# Nanobody substitutions against Mycoplasmopsis dihydrofolate reductase

The target is dihydrofolate reductase from Mycoplasmopsis: MILASTVSGLIGLKDNTLPWYIPKDLIFFSEQTKNSILIFGNNTFQNLPEKMFINKKNRKFYVLSIEKIRQNTNFIDKEFNSISELELFLTENNNKNKDIYLCGGKFIYETFFNHASELYLTTIKNNLDKNFKDEEKIILDIKKIKSFFKNKEKIIYEDFQIKIEKYSK

The starting binder is a nanobody, numbered sequentially along its chain: QVQLQESGGGLVQPGGSLRLSCAASGDISSFSLLGWYRQSPGKQRELVATIFLDGTIEHVYSVKGRFTISRENAKNAWYLQMNSLKPEDTGVYYCHAFDKKLKASWGQGTQVTVSS

The predicted pose of the binder on its target:
């Protein structure tokens, strides 16, 4: 599981934008997830930066889609049409020697976090939440997620703006 | 480990120009990110401009159209051309390099003061 949030759990805005631009986190995500299976919800997949599709770095894009017709369907390597279908995949592939990342959004993280063994968490230190109304924000229950990943294994990177940490169950 | 040194800061009047240079002690051609950050008095350090390995350039909105980042791999250097300077651009400017192994290098900073 790999995600970026503020301390309060802000992970995005309802208009499908991020309230931050942090190139170092983009570089970390890109390097950490190369040669891996990336699992997205439909909304998150449809709003991925174009650069992700151009520079795929041997990633496979697996998408949970319930009912919607989507753009960029030629970049989808596998589609799940139900929660149960994705849950079965995660259960059957948990012990394979292949990196699988839950990459969001909120629904993917909150529904499937208990299938992950590790959390890569980027914390944005800036208090960005005060700049937006509650109805504009997409908030993850970050306290619940962190309570499941009890073991802080290491700080991968830290500066004045961000902290990148690895946790395990 | 690459060492970085800024130069070209100073005092300038509003509307003036400065060119900052960052000299690296080693090869810069493989860094994922080369950038300029600044810290204004009483504020946190912020990104000003960045150039990626693929040549993509990004600027913070407040300097877009006024500042230009560029690189010279053969000289192990990159630059910030700052035009139409405003008092709000006053601060310490740091050059920064970041690689895919998550190793960061920072310069010691150069003062830019925009005052009438």
């Amino acid at each position: 599981m790999i995600l970026a949030s503020t301390v309060s759990g802000l992970i995005g805005l309802k208009d499908n934008t991020l309230p931050w631009y942090i190139p170092k986190d983009l570089i970390f995500f890109s390097e950490q997830t190369k040669n891996s299976i990336l699992i997205f919800g439909n909304n998150t997949f449809q709003n991925l930066p174009e650069k992700m599709f151009i520079n795929k770095k041997n990633r496979k894009f697996y998408v949970l889609s319930i009912e919607k017709i989507r753009q960029n369907t030629n970049f989808i390597d596998k589609e799940f049409n139900s929660i149960s279908e994705l849950e079965l995949f995660l259960t059957e592939n948990n012990n394979k020697n292949k990196d699988i990342y839950l990459c969001g959004g909120k629904f993917i993280y909150e529904t499937f976090f208990n299938h992950a063994s590790e959390l890569y968490l980027t914390t944005i230190k800036n208090n960005l939440d005060k700049n937006f109304k509650d109805e504009e924000k997409i908030i993850l229950d970050i306290k619940k997620i962190k309570s499941f990943f009890k073991n802080k294994e290491k700080i991968i990177y830290e500066d004045f703006q961000i902290k990148i940490e690895k946790y395990s169950k | 480990q690459v060492q970085l040194q800024e130069s070209g800061g100073g005092l300038v009047q509003p509307g003036g120009s400065l060119r900052l240079s960052c000299a690296a002690s080693g090869d810069i051609s493989s860094f994922s990110l080369l950038g300029w950050y600044r810290q204004s008095p009483g504020k946190q350090r912020e990104l000003v401009a960045t150039i990626f390995l693929d040549g993509t350039i990004e600027h913070v909105y407040s300097v877009k159209g006024r500042f230009t980042i560029s690189r010279e791999n053969a000289k192990n250097a990159w630059y910030l051309q700052m035009n139409s300077l405003k008092p709000e651009d006053t601060g310490v400017y740091y050059c920064h390099a970041f690689d895919k192994k998550l190793k960061a290098s920072w310069g010691q900073g150069t003062q830019v003061t925009v005052s009438s």

All structures and binding effects here are computed estimates that only experiments could confirm.

## F98→Y

Q: The binder's F98, in CDR3, rests against the target's K24, I27 and Y157. Is F98→Y likely to make the binder stickier?

A: No, likely far less sticky. The variant has no reliable modelled pose, so the starting sequence remains the working design. The added hydroxyl may be costly to bury among these side chains.

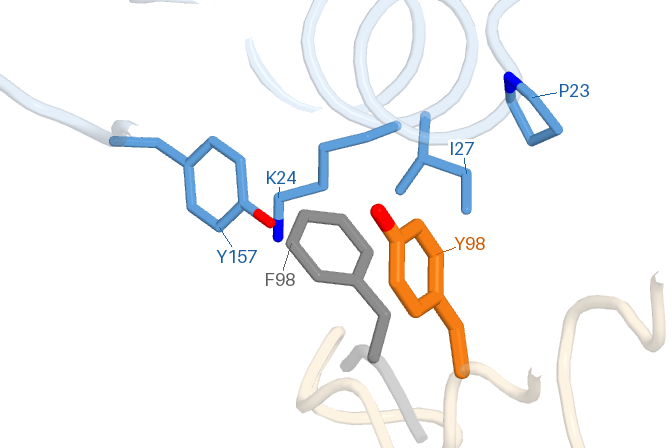
F98→Y beside target P23, K24, I27 and Y157, with the old side chain gray, the new one orange and target residues blue. Dashes in these pictures mark polar contacts in a single prediction; the description keeps to bonds found in a majority of the models.

## L33→Y

Q: In CDR1, L33 lies against the target's P23 and I27. After L33→Y, does the binder bind more or less avidly?

A: Far less avidly, the prediction suggests. No dependable pose emerges, and L33 stays. Tyrosine may be too bulky for this nonpolar spot.

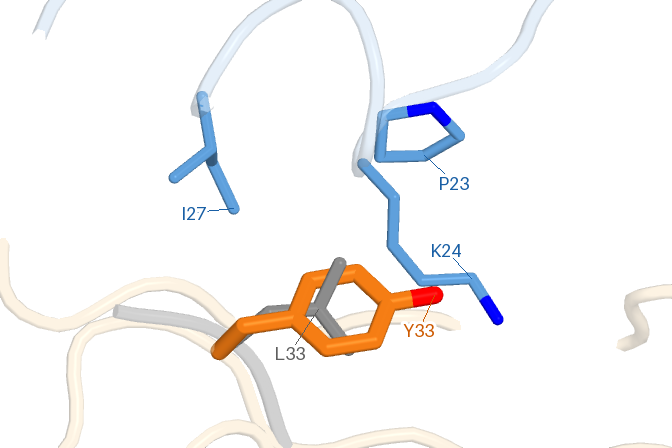
L33→Y overlaid on the working design's pose, with target P23, K24 and I27.

## S32→T

Q: The neighbouring S32 touches the target's I27. With S32→T, is binding tightened or loosened?

A: Seemingly neither, as modelled. Threonine also touches I27, and its extra methyl group appears to add little. The working design keeps serine.

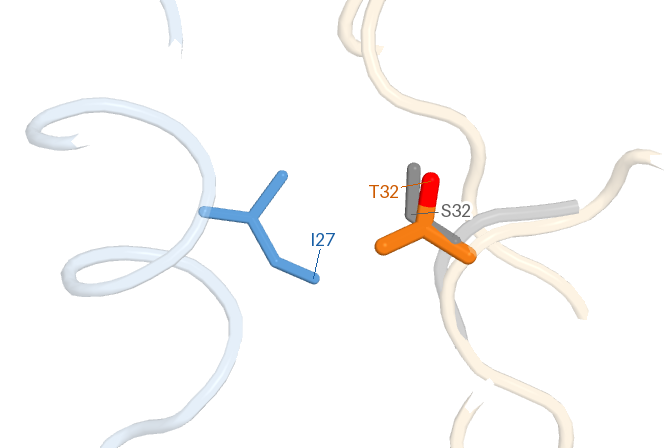
S32→T beside target I27.

## D54→E

Q: D54, in CDR2, only grazes the target's K51. What, is the predicted binding consequence of D54→E?

A: Improvement. Glutamate still only grazes K51, but the binder's F52 gains contact with the target's I27. The longer side chain may let the loop settle differently, though its own contacts do not explain the gain. E54 joins the working design.

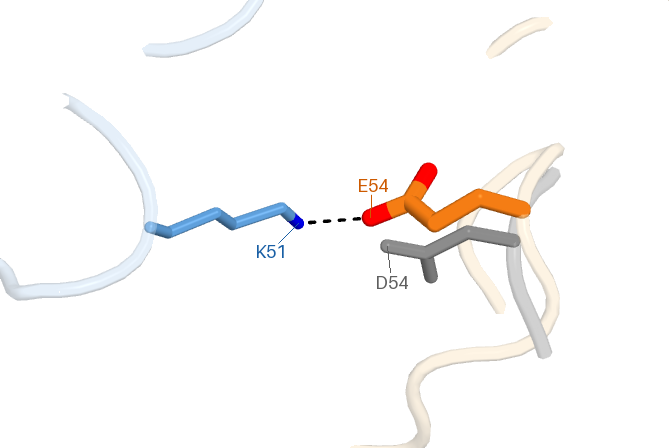
D54→E beside target K51.

## F98→L

Q: F98 sits against the target's K24, I27 and Y157. Does F98→L make the association less stable?

A: Yes, it is predicted to become much less stable. The variant cannot be placed with confidence, and F98 stays. Leucine is nonpolar too, so the site probably needs the size or flat face of a ring.

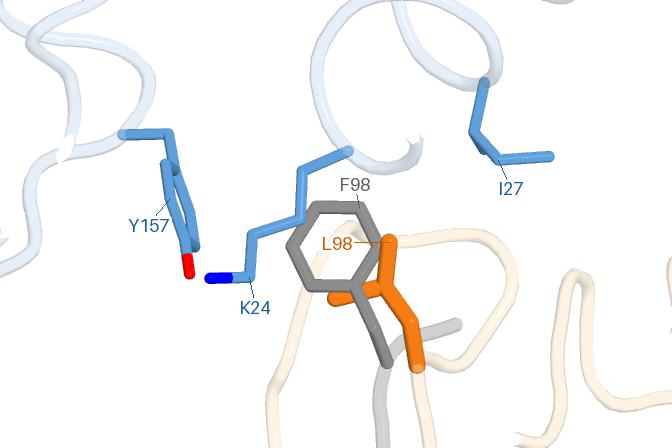
F98→L with target K24, I27 and Y157.

## A104→D

Q: In CDR3, A104 touches the target's Y157. Is binding lost with A104→D?

A: No, a large gain is predicted. Aspartate keeps that contact, hydrogen-bonds to Y157 and forms a salt bridge with the target's K24. Its carboxylate probably helps by pairing with polar groups that alanine's methyl cannot engage. D104 is carried forward alongside E54.

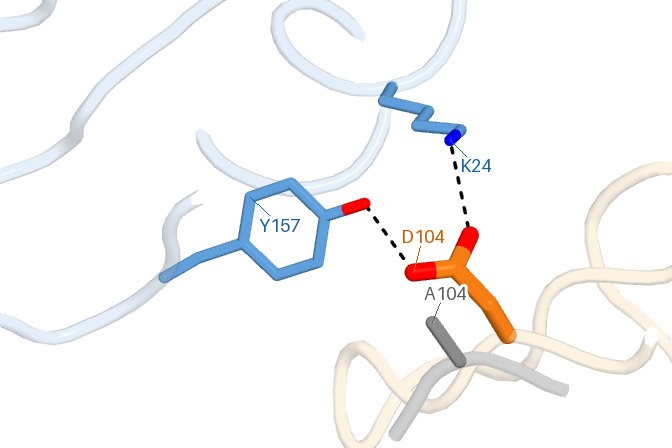
A104→D with target K24 and Y157.

## E58→H

Q: E58, in CDR2, lies against the target's Y21. Is E58→H likely to make the binder stickier?

A: Yes, likely stickier. Histidine keeps the contact, and the binder's F52 now reaches Y21 too. An aromatic, mostly uncharged side chain may suit the tyrosine ring better than a carboxylate does. H58 enters the working design.

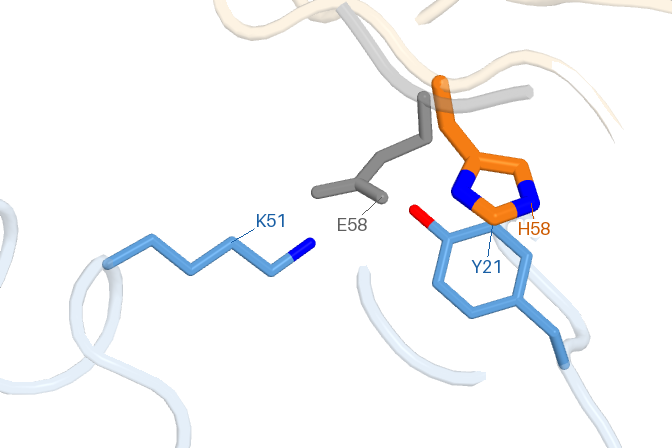
E58→H with target Y21 and K51.

## D99→L

Q: D99, in CDR3, just brushes the target's I27. After D99→L, does the binder bind more or less avidly?

A: Much less avidly, by the computed result. Leucine makes no lasting target contact. The binder's H96 gains contact with K24, but L33, T50 and K100 lose the target's K24, P23 and E31, respectively. D104 also ends up near the target's like-charged D159. These scattered changes suggest that D99 supports the loop's shape, and it is retained.

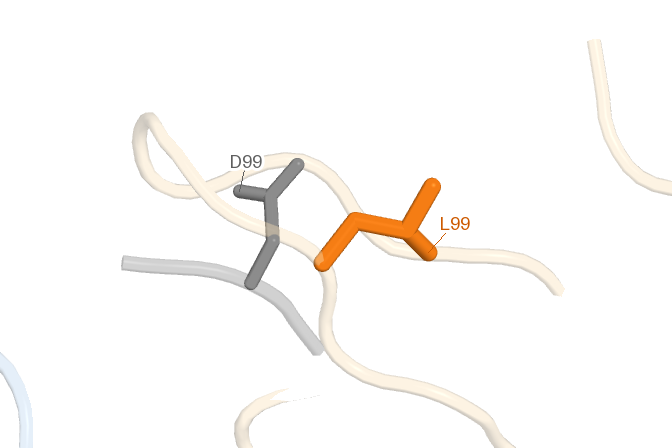
D99→L, with no target residue close enough to be drawn.

## E54→Y

Q: In the current working design, E54 hydrogen-bonds to the target's N55. With E54→Y, is binding tightened or loosened?

A: Loosened, by the look of the prediction. Tyrosine finds no consistent partner, and the binder's F52 loses the target's K51. Glutamate, which stays, may offer the reach and flexibility to meet N55 that the shorter aspartate and the stiffer tyrosine lack.

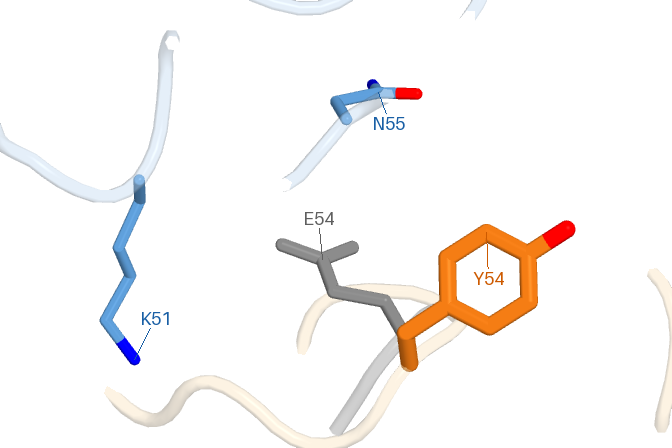
E54→Y with target K51 and N55.

## F98→Y alongside E54, H58 and D104

Q: F98 still meets the target's K24, I27 and Y157. What is F98→Y predicted to do to binding in this background?

A: Decline. This time the variant has a pose, in which tyrosine touches K24 and Y157 but not I27. The binder's S32 also loses I27, F52 loses L26 and K51, and D104 nears the target's D159. The improved interface may absorb the hydroxyl better, though apparently by shifting. F98 remains.

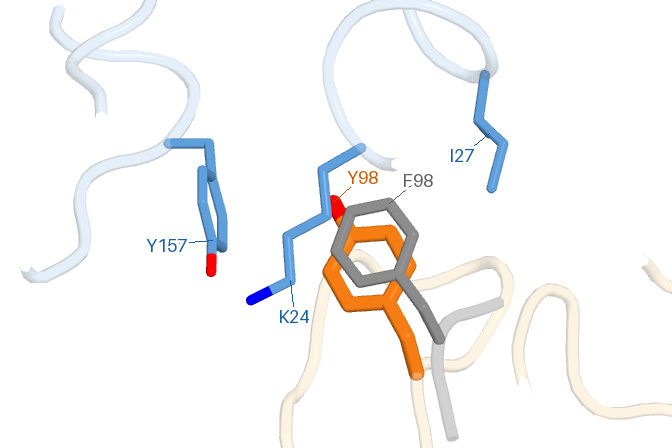
F98→Y with target K24, I27 and Y157.

## F52→L

Q: F52, in CDR2, now spans the target's Y21, P23, L26, I27 and K51. Does F52→L make the association less stable?

A: Yes, it is expected to become less stable. Leucine merely skims Y21, P23 and K51. The binder's T50 gains a hydrogen bond to Y21, but L33, R45 and L47 lose K24, F160 and P23, respectively. Leucine seems too small to cover this broad patch, so F52 is kept.

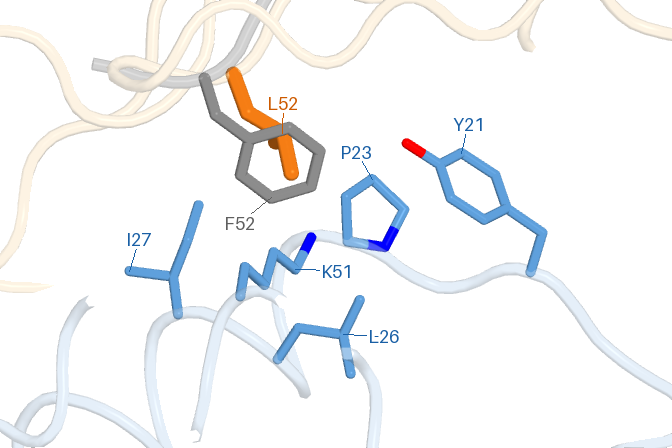
F52→L with target Y21, P23, L26, I27 and K51.

## L33→I

Q: L33 now nestles against the target's P23, K24 and I27. Is binding lost with L33→I?

A: Yes, predicted binding declines. Isoleucine touches the same residues, but the binder's F52 loses L26 and K51. Branching closer to the backbone may disturb the surrounding packing. Taken with the tyrosine result, this suggests a site sensitive to shape, and leucine stays.

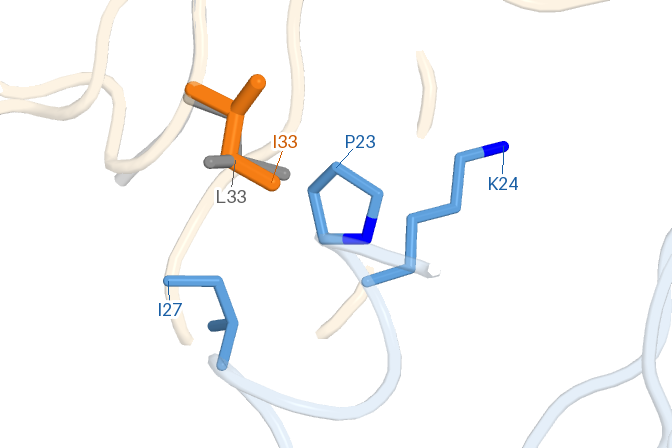
L33→I with target P23, K24 and I27.

## H96→Q

Q: H96, in CDR3, initially hydrogen-bonded to the target's K24 and now only grazes it. Is H96→Q likely to make the binder stickier?

A: No, likely far less sticky. Glutamine grazes K24 too, but the binder's L33 loses K24 and I27, T50 loses P23, and D104 approaches the target's D159. The histidine ring may brace the residues that meet the target. It stays in the working design.

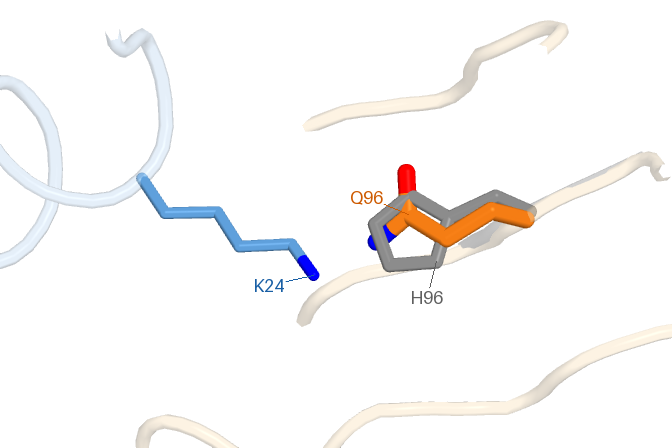
H96→Q beside target K24.

## F98→D

Q: F98 presses against the target's K24, I27 and Y157. After F98→D, does the binder bind more or less avidly?

A: Far less avidly, according to the prediction, which yields no trustworthy pose. Although K24 is nearby, aspartate removes the ring and would probably bury a charge beside I27. Phenylalanine is retained.

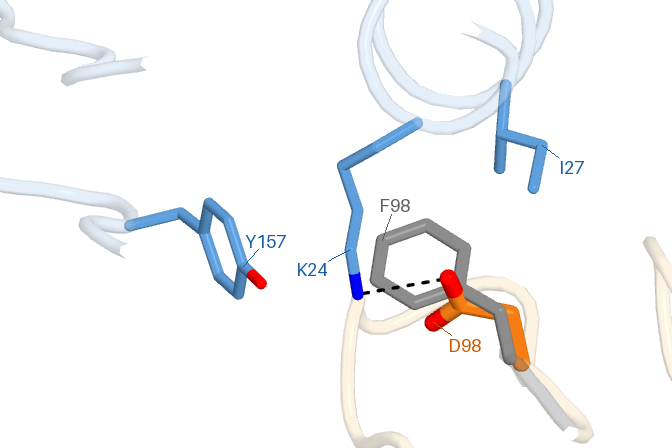
F98→D with target K24, I27 and Y157.

## F52→W

Q: F52 covers the target's Y21, P23, L26, I27 and K51. With F52→W, is binding tightened or loosened?

A: Apparently neither, as computed. Tryptophan contacts P23, L26 and I27, and both it and the binder's T50 hydrogen-bond to Y21. The K51 contact goes, while L33 loses K24 and T50 loses P23. Gains and losses seem to cancel, suggesting that either large ring can serve. The working design keeps F52.

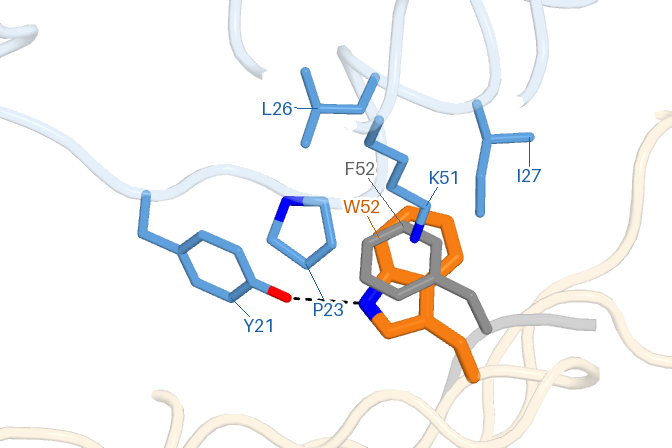
F52→W with target Y21, P23, L26, I27 and K51.

## D104→F

Q: D104 forms a salt bridge with the target's K24 and both touches and hydrogen-bonds to Y157. What verdict describes the predicted effect of D104→F on binding?

A: Decline, and a steep one. Phenylalanine touches Y157 but can make neither polar interaction. The binder's H96 now contacts and hydrogen-bonds to K24, and L102 reaches I156, while L33, T50 and F52 lose K24, P23 and Y21, respectively. As with alanine, nonpolar contact seems a poor substitute for the carboxylate, so D104 stays.

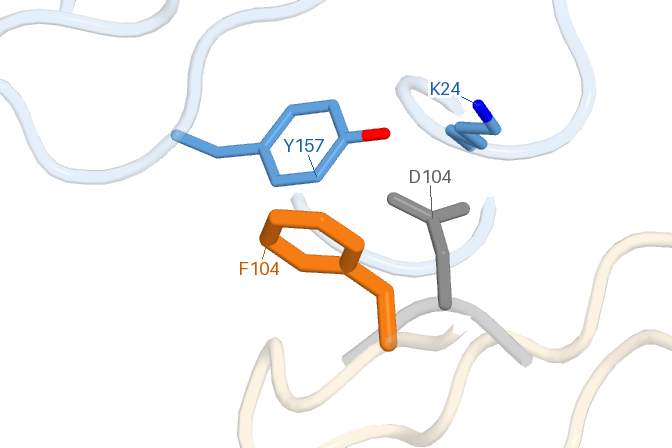
D104→F with target K24 and Y157.

## L102→T

Q: In CDR3, L102 leans on the target's F28 and Y157. Does L102→T make the association less stable?

A: Yes, the modelled association is less stable. Threonine keeps Y157 but loses F28. The binder's H96 gains contact with K24, while F52 loses K51. A shorter, more polar side chain probably cannot bridge the two rings, and L102 is kept.

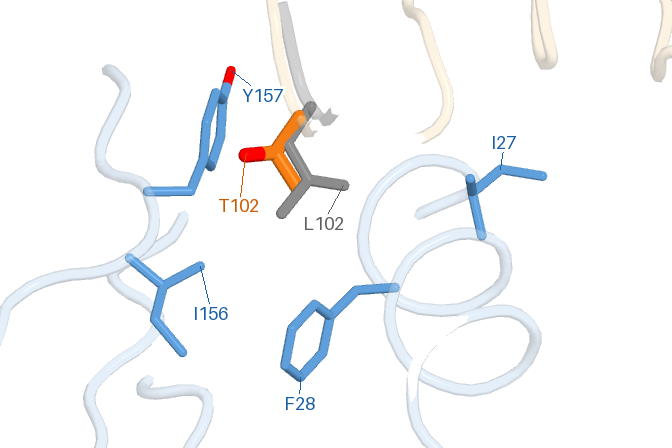
L102→T with target I27, F28, I156 and Y157.

## The final design

The best design overall carries D54→E, E58→H and A104→D. Its interface is modelled with confidence, and it is predicted to bind far better than the starting nanobody.

Its sequence is: QVQLQESGGGLVQPGGSLRLSCAASGDISSFSLLGWYRQSPGKQRELVATIFLEGTIHHVYSVKGRFTISRENAKNAWYLQMNSLKPEDTGVYYCHAFDKKLKDSWGQGTQVTVSS

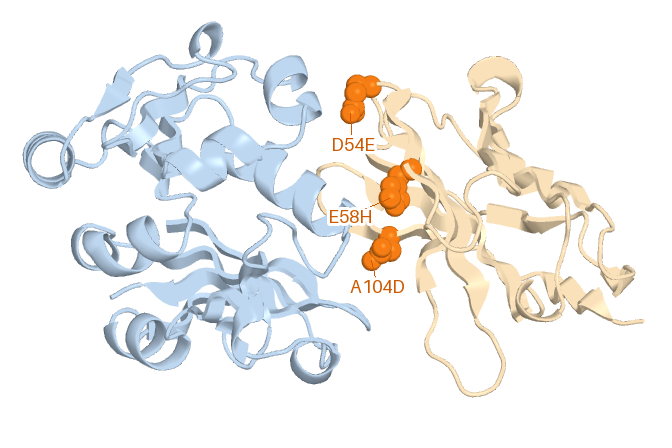
The final complex, with the target pale blue, the binder pale orange and the side chains that differ from the start as orange spheres.

## What this target wants from a binder

The predictions favor close nonpolar packing around the target's helical stretch from P23 to F28 and the nearby Y21 and Y157. On the binder, that means phenylalanine at 98, leucine at 33 and 102, and a large aromatic at 52. Serine and threonine fare alike at 32. The framework's L47 meets Y21 and P23, Y37, R45 and W106 meet F160, and CDR3's K100 touches E31, though none of these was varied.

The largest predicted gain comes from aspartate at binder position 104, paired with the target's K24 and Y157. Glutamate at 54, near N55, and histidine at 58, against Y21, are also favored.

The predictions argue against shrinking the side chains at 52 and 102, reshaping L33, adding polarity to or removing the ring of F98, and putting nonpolar residues at 104 or tyrosine at 54. Shifts that bring D104 near the target's D159 accompany weaker predicted binding. H96 and D99 are best kept, since replacing either brings a large predicted loss despite their slight contact with the target.